Designing a minibinder for transcription elongation factor SPT4

The target is SPT4 from Macaca fascicularis, a protein that partners with SPT5 to regulate transcription elongation. Its binding site combines an exposed strand edge with hydrophobic patches formed by a helix and the N-terminal region.

Target sequence: ALETVPKDLRHLRACLLCSLVKTIDQFEYDGCDNCDAYLQMKGNREMVYDCTSSSFDGIIAMMSPEDSWVSKWQRVSNFKPGVYAVSVTGRLPQGIVRELKSRGVAYKSRDTAIKT

Starting binder sequence: GAVVFFQPGNRYFVNVFEDQDPRPVMKIIIEVFRDGNGHATFRVDIRFDGQRRVFNADSEDDRLRAIRRALRDMGVSREVINATIRLNRIFIR

The two are predicted to dock like this:
Amino acid sequence: ALETVPKDLRHLRACLLCSLVKTIDQFEYDGCDNCDAYLQMKGNREMVYDCTSSSFDGIIAMMSPEDSWVSKWQRVSNFKPGVYAVSVTGRLPQGIVRELKSRGVAYKSRDTAIKT
Amino acid sequence: GAVVFFQPGNRYFVNVFEDQDPRPVMKIIIEVFRDGNGHATFRVDIRFDGQRRVFNADSEDDRLRAIRRALRDMGVSREVINATIRLNRIFIR
């Protein structure tokens, strides 16, 4: 469940849509575990930079997303187990936001204050 | 469950949550002290199930080993221990 935990802090990024934390290389090699159908980062390093942010705060190791107050709070209940950021600075490019809207995918910015 | 990790200042807070309870079942506070050569030492305060363990560690390996031992002795589940140690290794330097 945590095999995607990143190894190198200097290259970590958080997905702007689902907040999953992986390295740039992991996003390029595997895409986003939750969002690749929509964001298509696999094999596309430019898309990784466009759809992820290096500015994030707070870390969640989400082991049981379907049965957790934390996953409801962080809006990751329908996503895979993994490491997520609590807050991610930045927004998806407008072209990508329009594409998500056309497919019925809700996008809500994850640029929120950390609450403890 | 979930392990939530955040770092205000030079202290690291690790809160562990289970089920739909918004109150953490375990809290860990880790203070990091660095000397003039950048060598880090740590103070760890773990609270779980009415139990408390407080100790110091002189290296990252000693810190991780001591946390694992303490959590095991306190009855924390293997899954939570592994997640806690993994995040501690990655995000506390």

All structures and changes in binding described here come from computer prediction, not laboratory measurement.

The binder's first strand and the residue before it make backbone hydrogen bonds with target Ile59, Ala61, Met63 and Ser64. Binder Phe17 and Pro22 meet target Trp69, while the binder's second helix covers target Val5, Leu9 and Ile59. Each candidate is compared with the baseline, the best design so far. Residues belong to the binder unless identified as the target's.

1. What does Phe91Trp do in the second helix, where phenylalanine rests against target Leu9, Leu12 and Ile59? The change is predicted to be neutral, and the baseline stays. Tryptophan touches target Phe56 and Ile59, apparently trading one set of hydrophobic contacts for a comparable one.

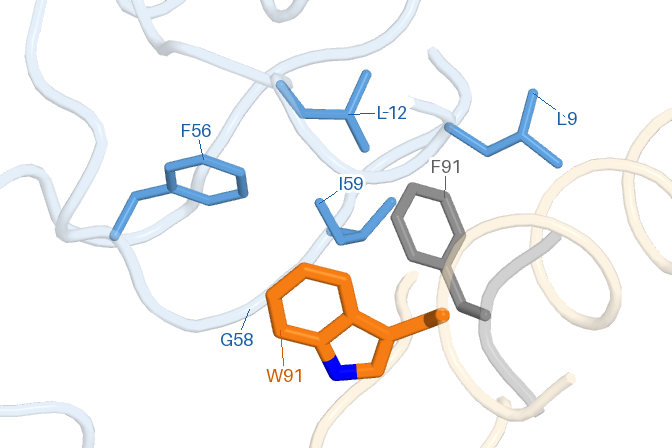
Phe91Trp near target Leu9, Leu12, Phe56 and Ile59, with the old side chain gray, the new one orange and target residues blue. Dashes in these pictures mark polar contacts in a single prediction; only those that persist from model to model count as bonds in the text.

2. How do Gly1Tyr and Ala83Phe fare together? Gly1 hydrogen-bonds to target Met63 and Ser64, and Ala83, in the second helix, grazes target Leu2 and Met63. The candidate is predicted to bind worse and is dropped. It cannot be placed reliably on the target, so crowding by either ring is only a guess.

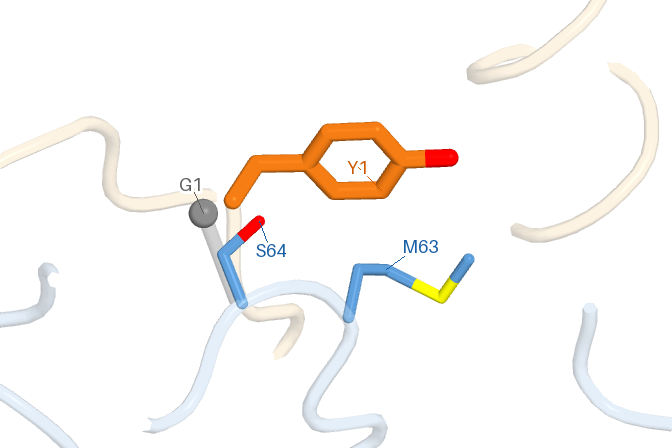
Gly1Tyr beside target Met63 and Ser64.

3. What follows from Pro8Arg, at a first-strand position with no consistent target contact? The modelled interface improves greatly, and this candidate becomes the baseline. Arg8 forms a salt bridge with target Asp57, and Arg93 now touches target Leu9. The charge may help, but so may removing proline, which lacks a backbone NH and often suits strands poorly.

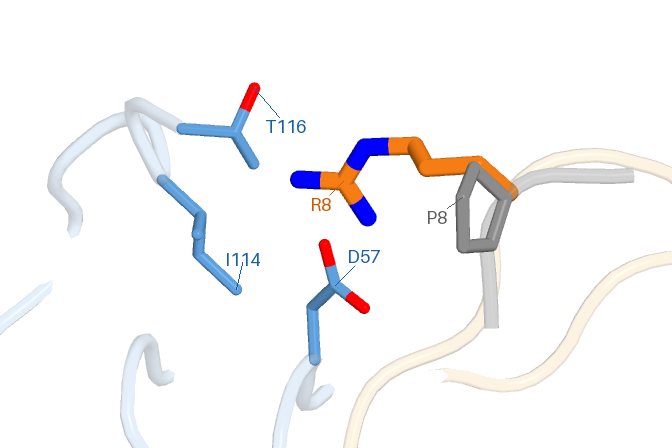
Pro8Arg with target Asp57, Ile114 and Thr116.

4. What happens with Ile90Phe and Arg93Ile, near the C-terminus, where the old residues touch target Val5 and Leu9 respectively? Predicted binding is about the same, so neither is kept. Phe90 meets target Leu12, while Ile93 finds no lasting partner. Arg8 exchanges target Asp57 for target Thr116, suggesting that its salt bridge is replaceable.

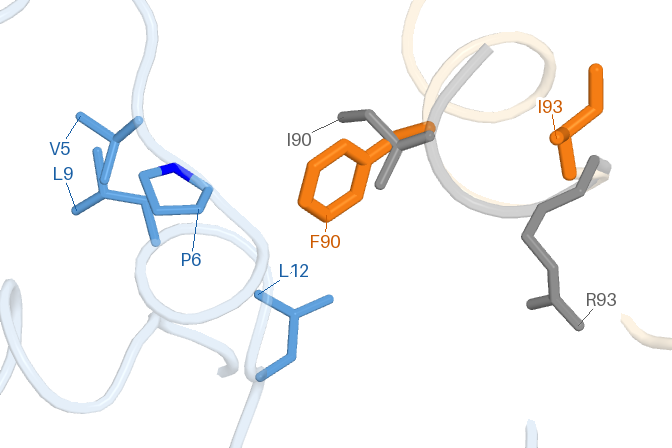
Ile90Phe and Arg93Ile near target Val5, Pro6, Leu9 and Leu12.

5. How does the loop beside target Trp69 respond to Asp21Ser and Pro22Phe? Asp21 only brushes that ring, whereas Pro22 lies against it. The pair is predicted to be deleterious and is set aside. Phe22 still touches the ring, but Gln20 loses its packing against target Lys72, and Arg8 shifts partners. Proline's rigidity may help shape this loop, though its role is not isolated.

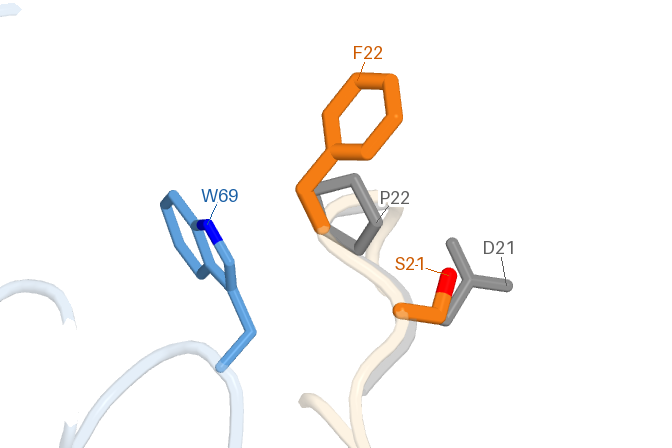
Pro22Phe and Asp21Ser beside target Trp69.

6. What comes of Arg8Gly and Arg86Ile? Arg8 pairs with target Asp57, and Arg86, in the second helix, leans on target Val5. Together the changes are predicted to be neutral, leaving the baseline in place. Ile86 retains the contact, Gly8 has no consistent partner, and Phe6 moves to target Gly58, Trp73 and Val86. Losing proline may therefore explain much of the gain in candidate 3, unless Ile86 masks a cost.

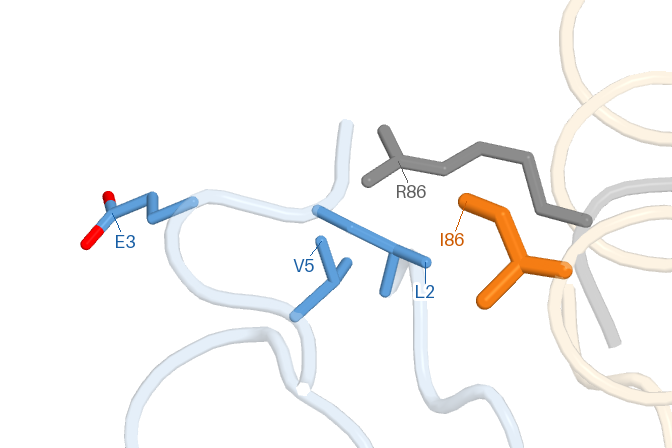
Arg86Ile with target Leu2, Glu3 and Val5.

7. What is the effect of Gln20Thr, at a loop residue that hydrogen-bonds to target Asp67 and Lys72? It is predicted to weaken binding, so Gln20 stays. Threonine only skims those residues and target Trp69. Although polar, it is probably too short to make the same bonds.

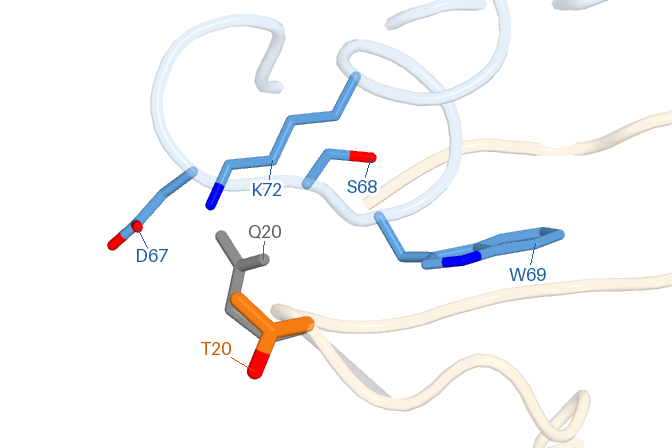
Gln20Thr among target Asp67, Ser68, Trp69 and Lys72.

8. How does the first strand take Val3Met and Val4Trp? Val3 shares a backbone hydrogen bond with target Ala61, and Val4 nestles against target Ile60 and Val70. The modelled interface deteriorates sharply, and both valines remain. No dependable bound arrangement emerges. Tryptophan may be too large for the space, but either change could be responsible.

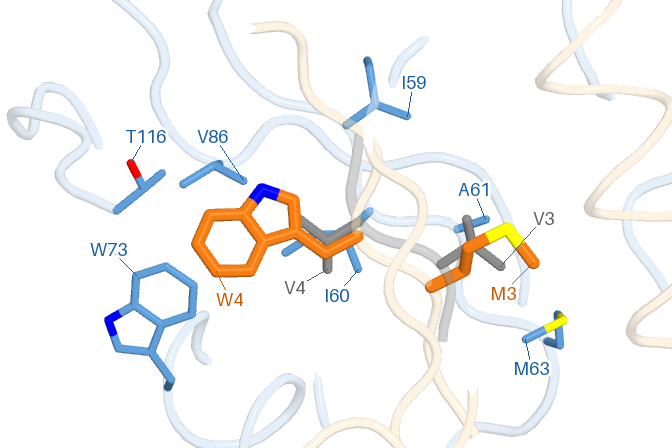
Val4Trp and Val3Met near target Ile59, Ile60, Ala61 and Trp73.

9. What about Ala2Val and Phe17Leu, in the first and second strands? Ala2 touches target Met62 and Val70, and Phe17 covers target Trp69 and Val70. This candidate is predicted to bind far worse and is discarded. Its position on the target is too uncertain to read contacts. Added bulk at position 2, the missing ring at 17, or both could spoil the fit around target Val70.

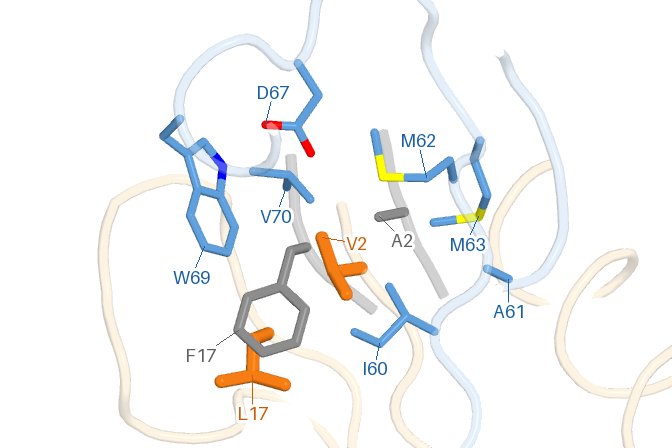
Ala2Val and Phe17Leu with target Met62, Trp69 and Val70.

10. What do Arg8Tyr and Gln20Trp do in place of the salt bridge to target Asp57 and the hydrogen bonds to target Asp67 and Lys72? They are predicted to be strongly deleterious, and the baseline holds. Tyr8 makes no persistent contact. Trp20 lies across target Asp67, Ser68, Trp69 and Lys72 but hydrogen-bonds only to the aspartate. Broader packing apparently does not offset what the two changes cost.

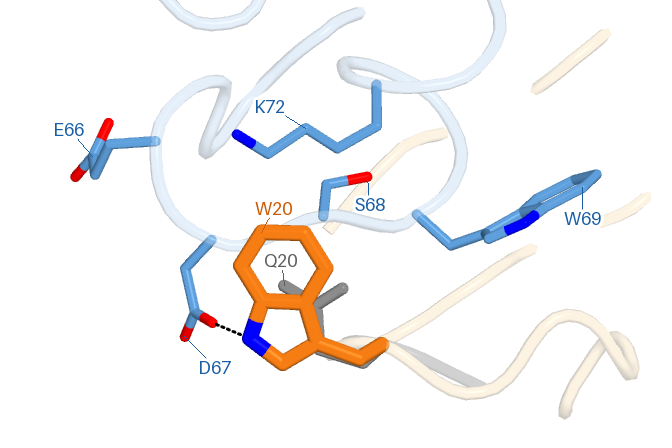
Gln20Trp beside target Asp67, Ser68, Trp69 and Lys72.

11. How do the charges of Val3Lys and Gln20Glu fit, where Val3 pairs with target Ala61 and Gln20 bonds to target Asp67 and Lys72? They are predicted to weaken binding greatly and are not retained. Lys3 keeps the backbone bond, though Gly1 loses its bond to the backbone of target Ser64. Glu20 gains a salt bridge to target Lys72 but sits near the negative target Asp67. That repulsion, disturbed strand pairing, or both may be responsible.

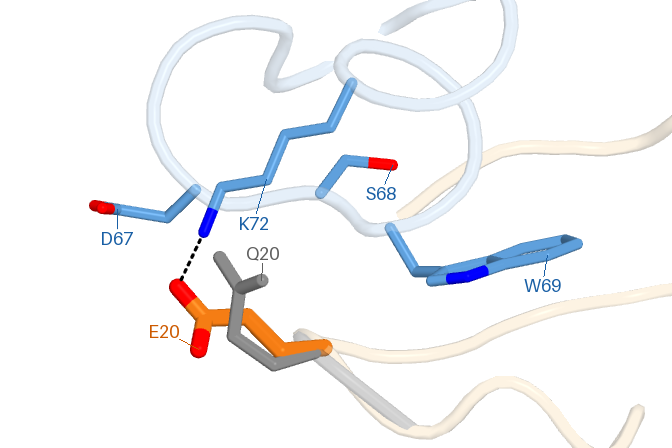
Gln20Glu with target Asp67, Ser68, Trp69 and Lys72.

12. What results from Gly1Met and Glu79Val? Gly1 bonds to target Met63 and Ser64, and Glu79, in the second helix, touches that same methionine. The modelled interface is about as good as before, and the baseline is unchanged. Met1 preserves the backbone bonds and adds packing against target Met63, while Val79 nearly loses touch with it. The effects may cancel.

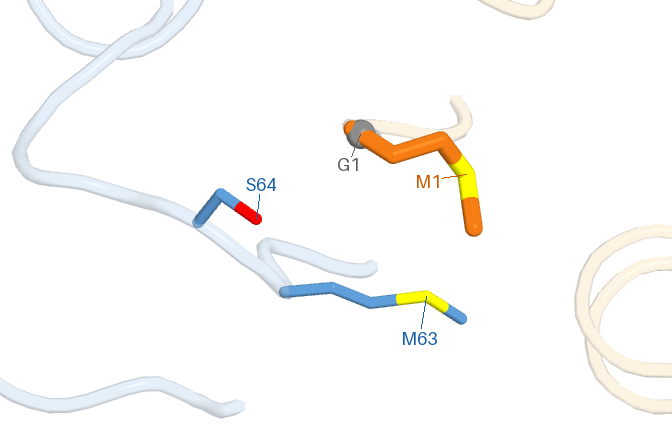
Gly1Met next to target Met63 and Ser64.

13. How do Gly1Ile and Ala83Leu compare, given Gly1's bonds to target Met63 and Ser64 and Ala83's faint contact with target Leu2 and Met63? The modelled interface deteriorates, so neither is adopted. Leu83 reaches target Leu2, Ala61 and Met63, and Ile1 touches target Met63 but loses the bonds to target Ser64. That loss may matter, as may bulk at position 83, a feature shared with candidate 2.

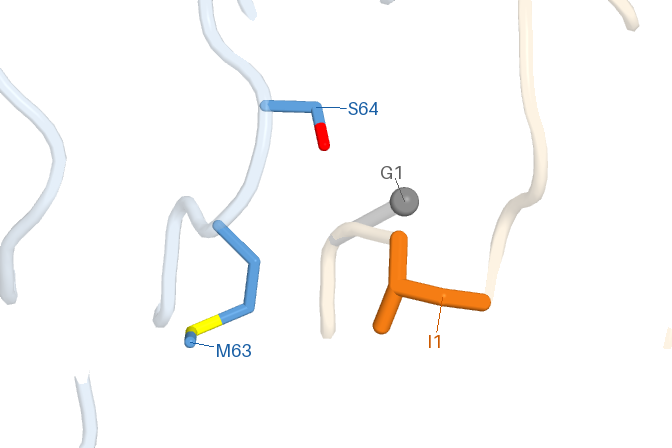
Gly1Ile near target Met63 and Ser64.

14. What happens when Gly1Asn and Phe5Tyr add polar groups? Gly1 bonds to target Met63 and Ser64, while Phe5 meets target Ile59 through both backbone and side chain. The pair is predicted to be neutral and is not carried forward. All those interactions survive, which suggests that these positions accept other side chains when backbone pairing is intact.

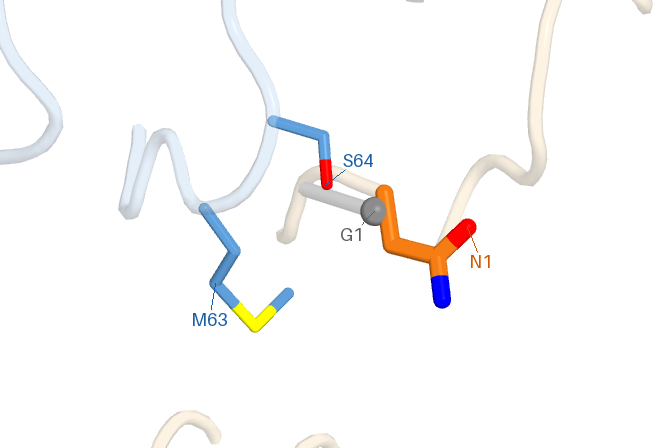
Gly1Asn alongside target Met63 and Ser64.

15. What does Arg8His do alone, replacing the partner of target Asp57? It is predicted to be slightly deleterious, and Arg8 remains. Histidine, shorter and mostly uncharged, holds no regular target contact. The small loss fits the idea that arginine's reach adds a modest benefit beyond replacing proline.

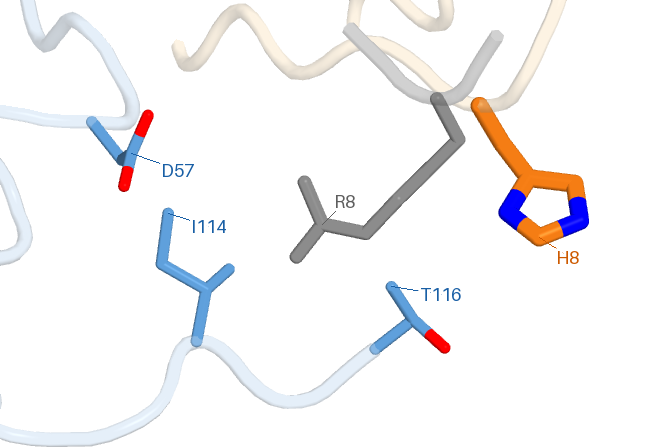
Arg8His with target Asp57, Ile114 and Thr116.

16. How do Pro22Val and Ile90Met perform, where the old side chains rest on target Trp69 and Val5 respectively? The candidate is predicted to bind worse, leaving the baseline as it is. Val22 still meets target Trp69, and Met90 touches target Leu12 and bonds through its backbone to target Arg10. Among other shifts, Gln20 loses packing against target Lys72, as in candidate 5. Both results hint that the loop favors proline, though neither isolates it.

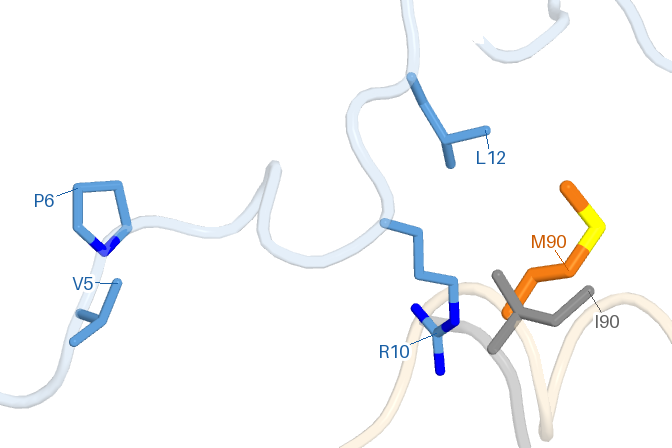
Ile90Met among target Val5, Pro6, Arg10 and Leu12.

17. What follows from Phe5Gly and Arg86Trp, whose old side chains touch target Ile59 and Val5 respectively? Predicted binding hardly moves, and the baseline stays. Gly5 retains the backbone bond but gives up the packing, while Trp86 spreads over target Val5, Pro6, Ala61 and Val83. A gain on the helix may balance a loss on the strand.

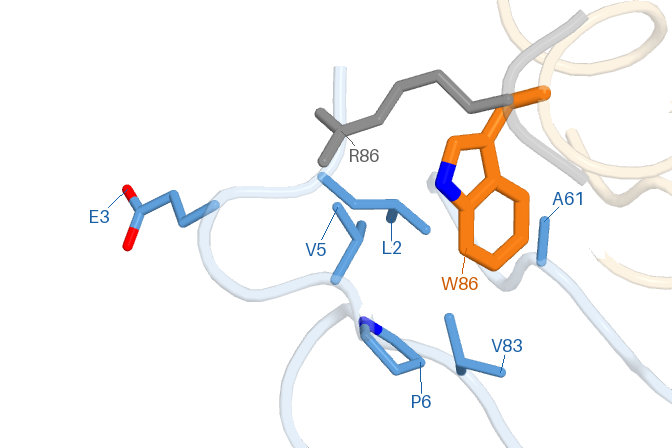
Arg86Trp near target Val5, Pro6, Ala61 and Val83.

18. What do Phe5Ile and Phe6Leu do in the first strand, where the rings touch target Ile59 and Thr116 respectively? They are predicted to be beneficial, and both join Arg8 in the baseline. Ile5 keeps its backbone bond and packing with target Ile59, and Leu6 reaches target Val86, Ile114 and Thr116. Leu87 adds contact with target Ile60, while Arg8 switches from target Asp57 to target Thr116. Isoleucine's preference for strands and a closer fit by leucine could each contribute.

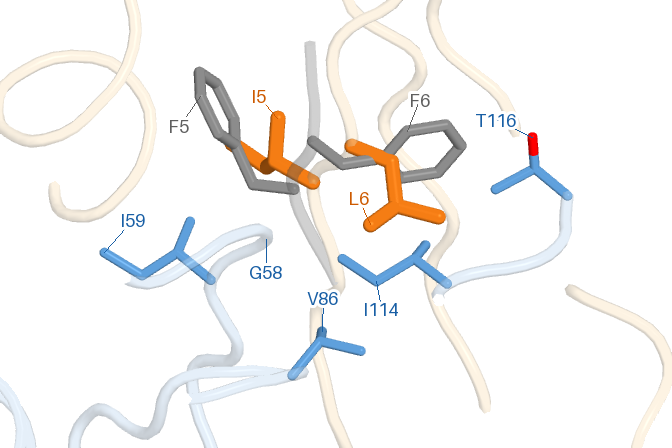
Phe6Leu and Phe5Ile with target Ile59, Val86, Ile114 and Thr116.

19. How does the second helix respond to Arg86Leu and Phe91Met? In this baseline, Arg86 just grazes target Val83, and Phe91 lies against target Gly58 and Ile59. The pair is predicted to strengthen binding slightly, and both are kept. Leu86 meets target Val5, Met91 preserves the ring's contacts, and Arg89 gains contact with target Leu9. Leucine plausibly suits this nonpolar patch, although the two contributions cannot be separated.

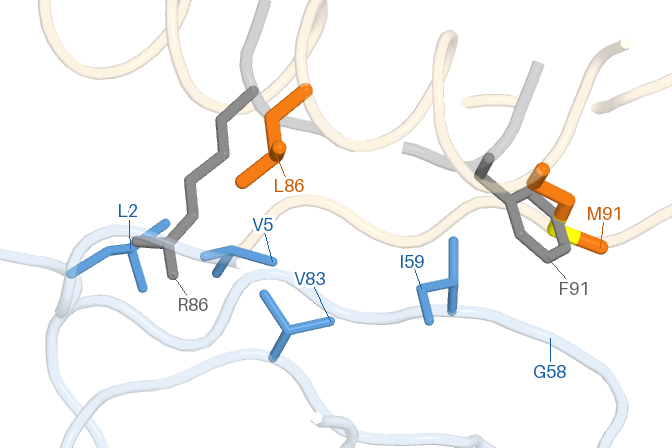
Phe91Met and Arg86Leu beside target Val5, Gly58, Ile59 and Val83.

Candidate 19 is the best design overall. It carries Phe5Ile, Phe6Leu, Pro8Arg, Arg86Leu and Phe91Met, has a confidently modelled interface, and is predicted to bind far better than the starting binder.

Final binder sequence: GAVVILQRGNRYFVNVFEDQDPRPVMKIIIEVFRDGNGHATFRVDIRFDGQRRVFNADSEDDRLRAIRRALRDMGVSREVINATILLNRIMIR

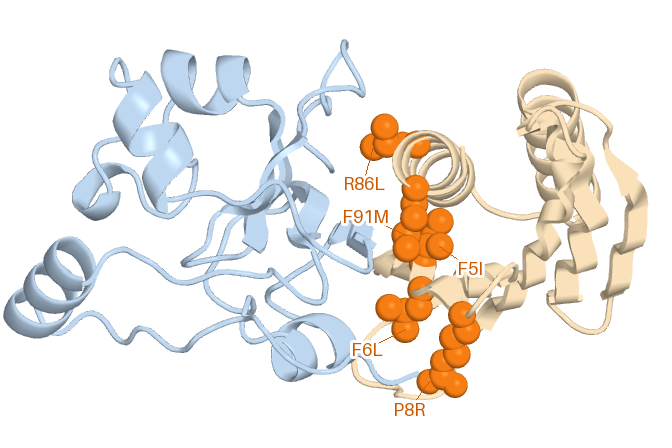
The whole final complex, with the target pale blue, the binder pale orange and side chains that differ from the start as orange spheres.

The predictions favor a binder that pairs with the target's strand edge through the backbone at positions 1, 3 and 5. Compact Ala2 and Val4 fit around target Val70, and Ile5 with Leu6 is preferred to two phenylalanines. At position 8, avoiding proline appears to matter most, with arginine adding a polar contact to target Asp57 or Thr116.

Around target Trp69, the predictions favor aromatic Phe17, rigid Pro22 and the backbone bond from Asp19. Position 20 does best with glutamine, whose neutral amide reaches both target Asp67 and Lys72. The second helix supplies hydrophobic side chains at 86, 87, 90 and 91, with Leu87 lying on the target's strand and some freedom of shape at the other three.

The predictions argue against shortening Gln20 to threonine. On the less certain evidence of paired changes, they also disfavor larger residues at positions 2 to 4 or 83, leucine at 17, tryptophan or glutamate at 20, and replacing Pro22.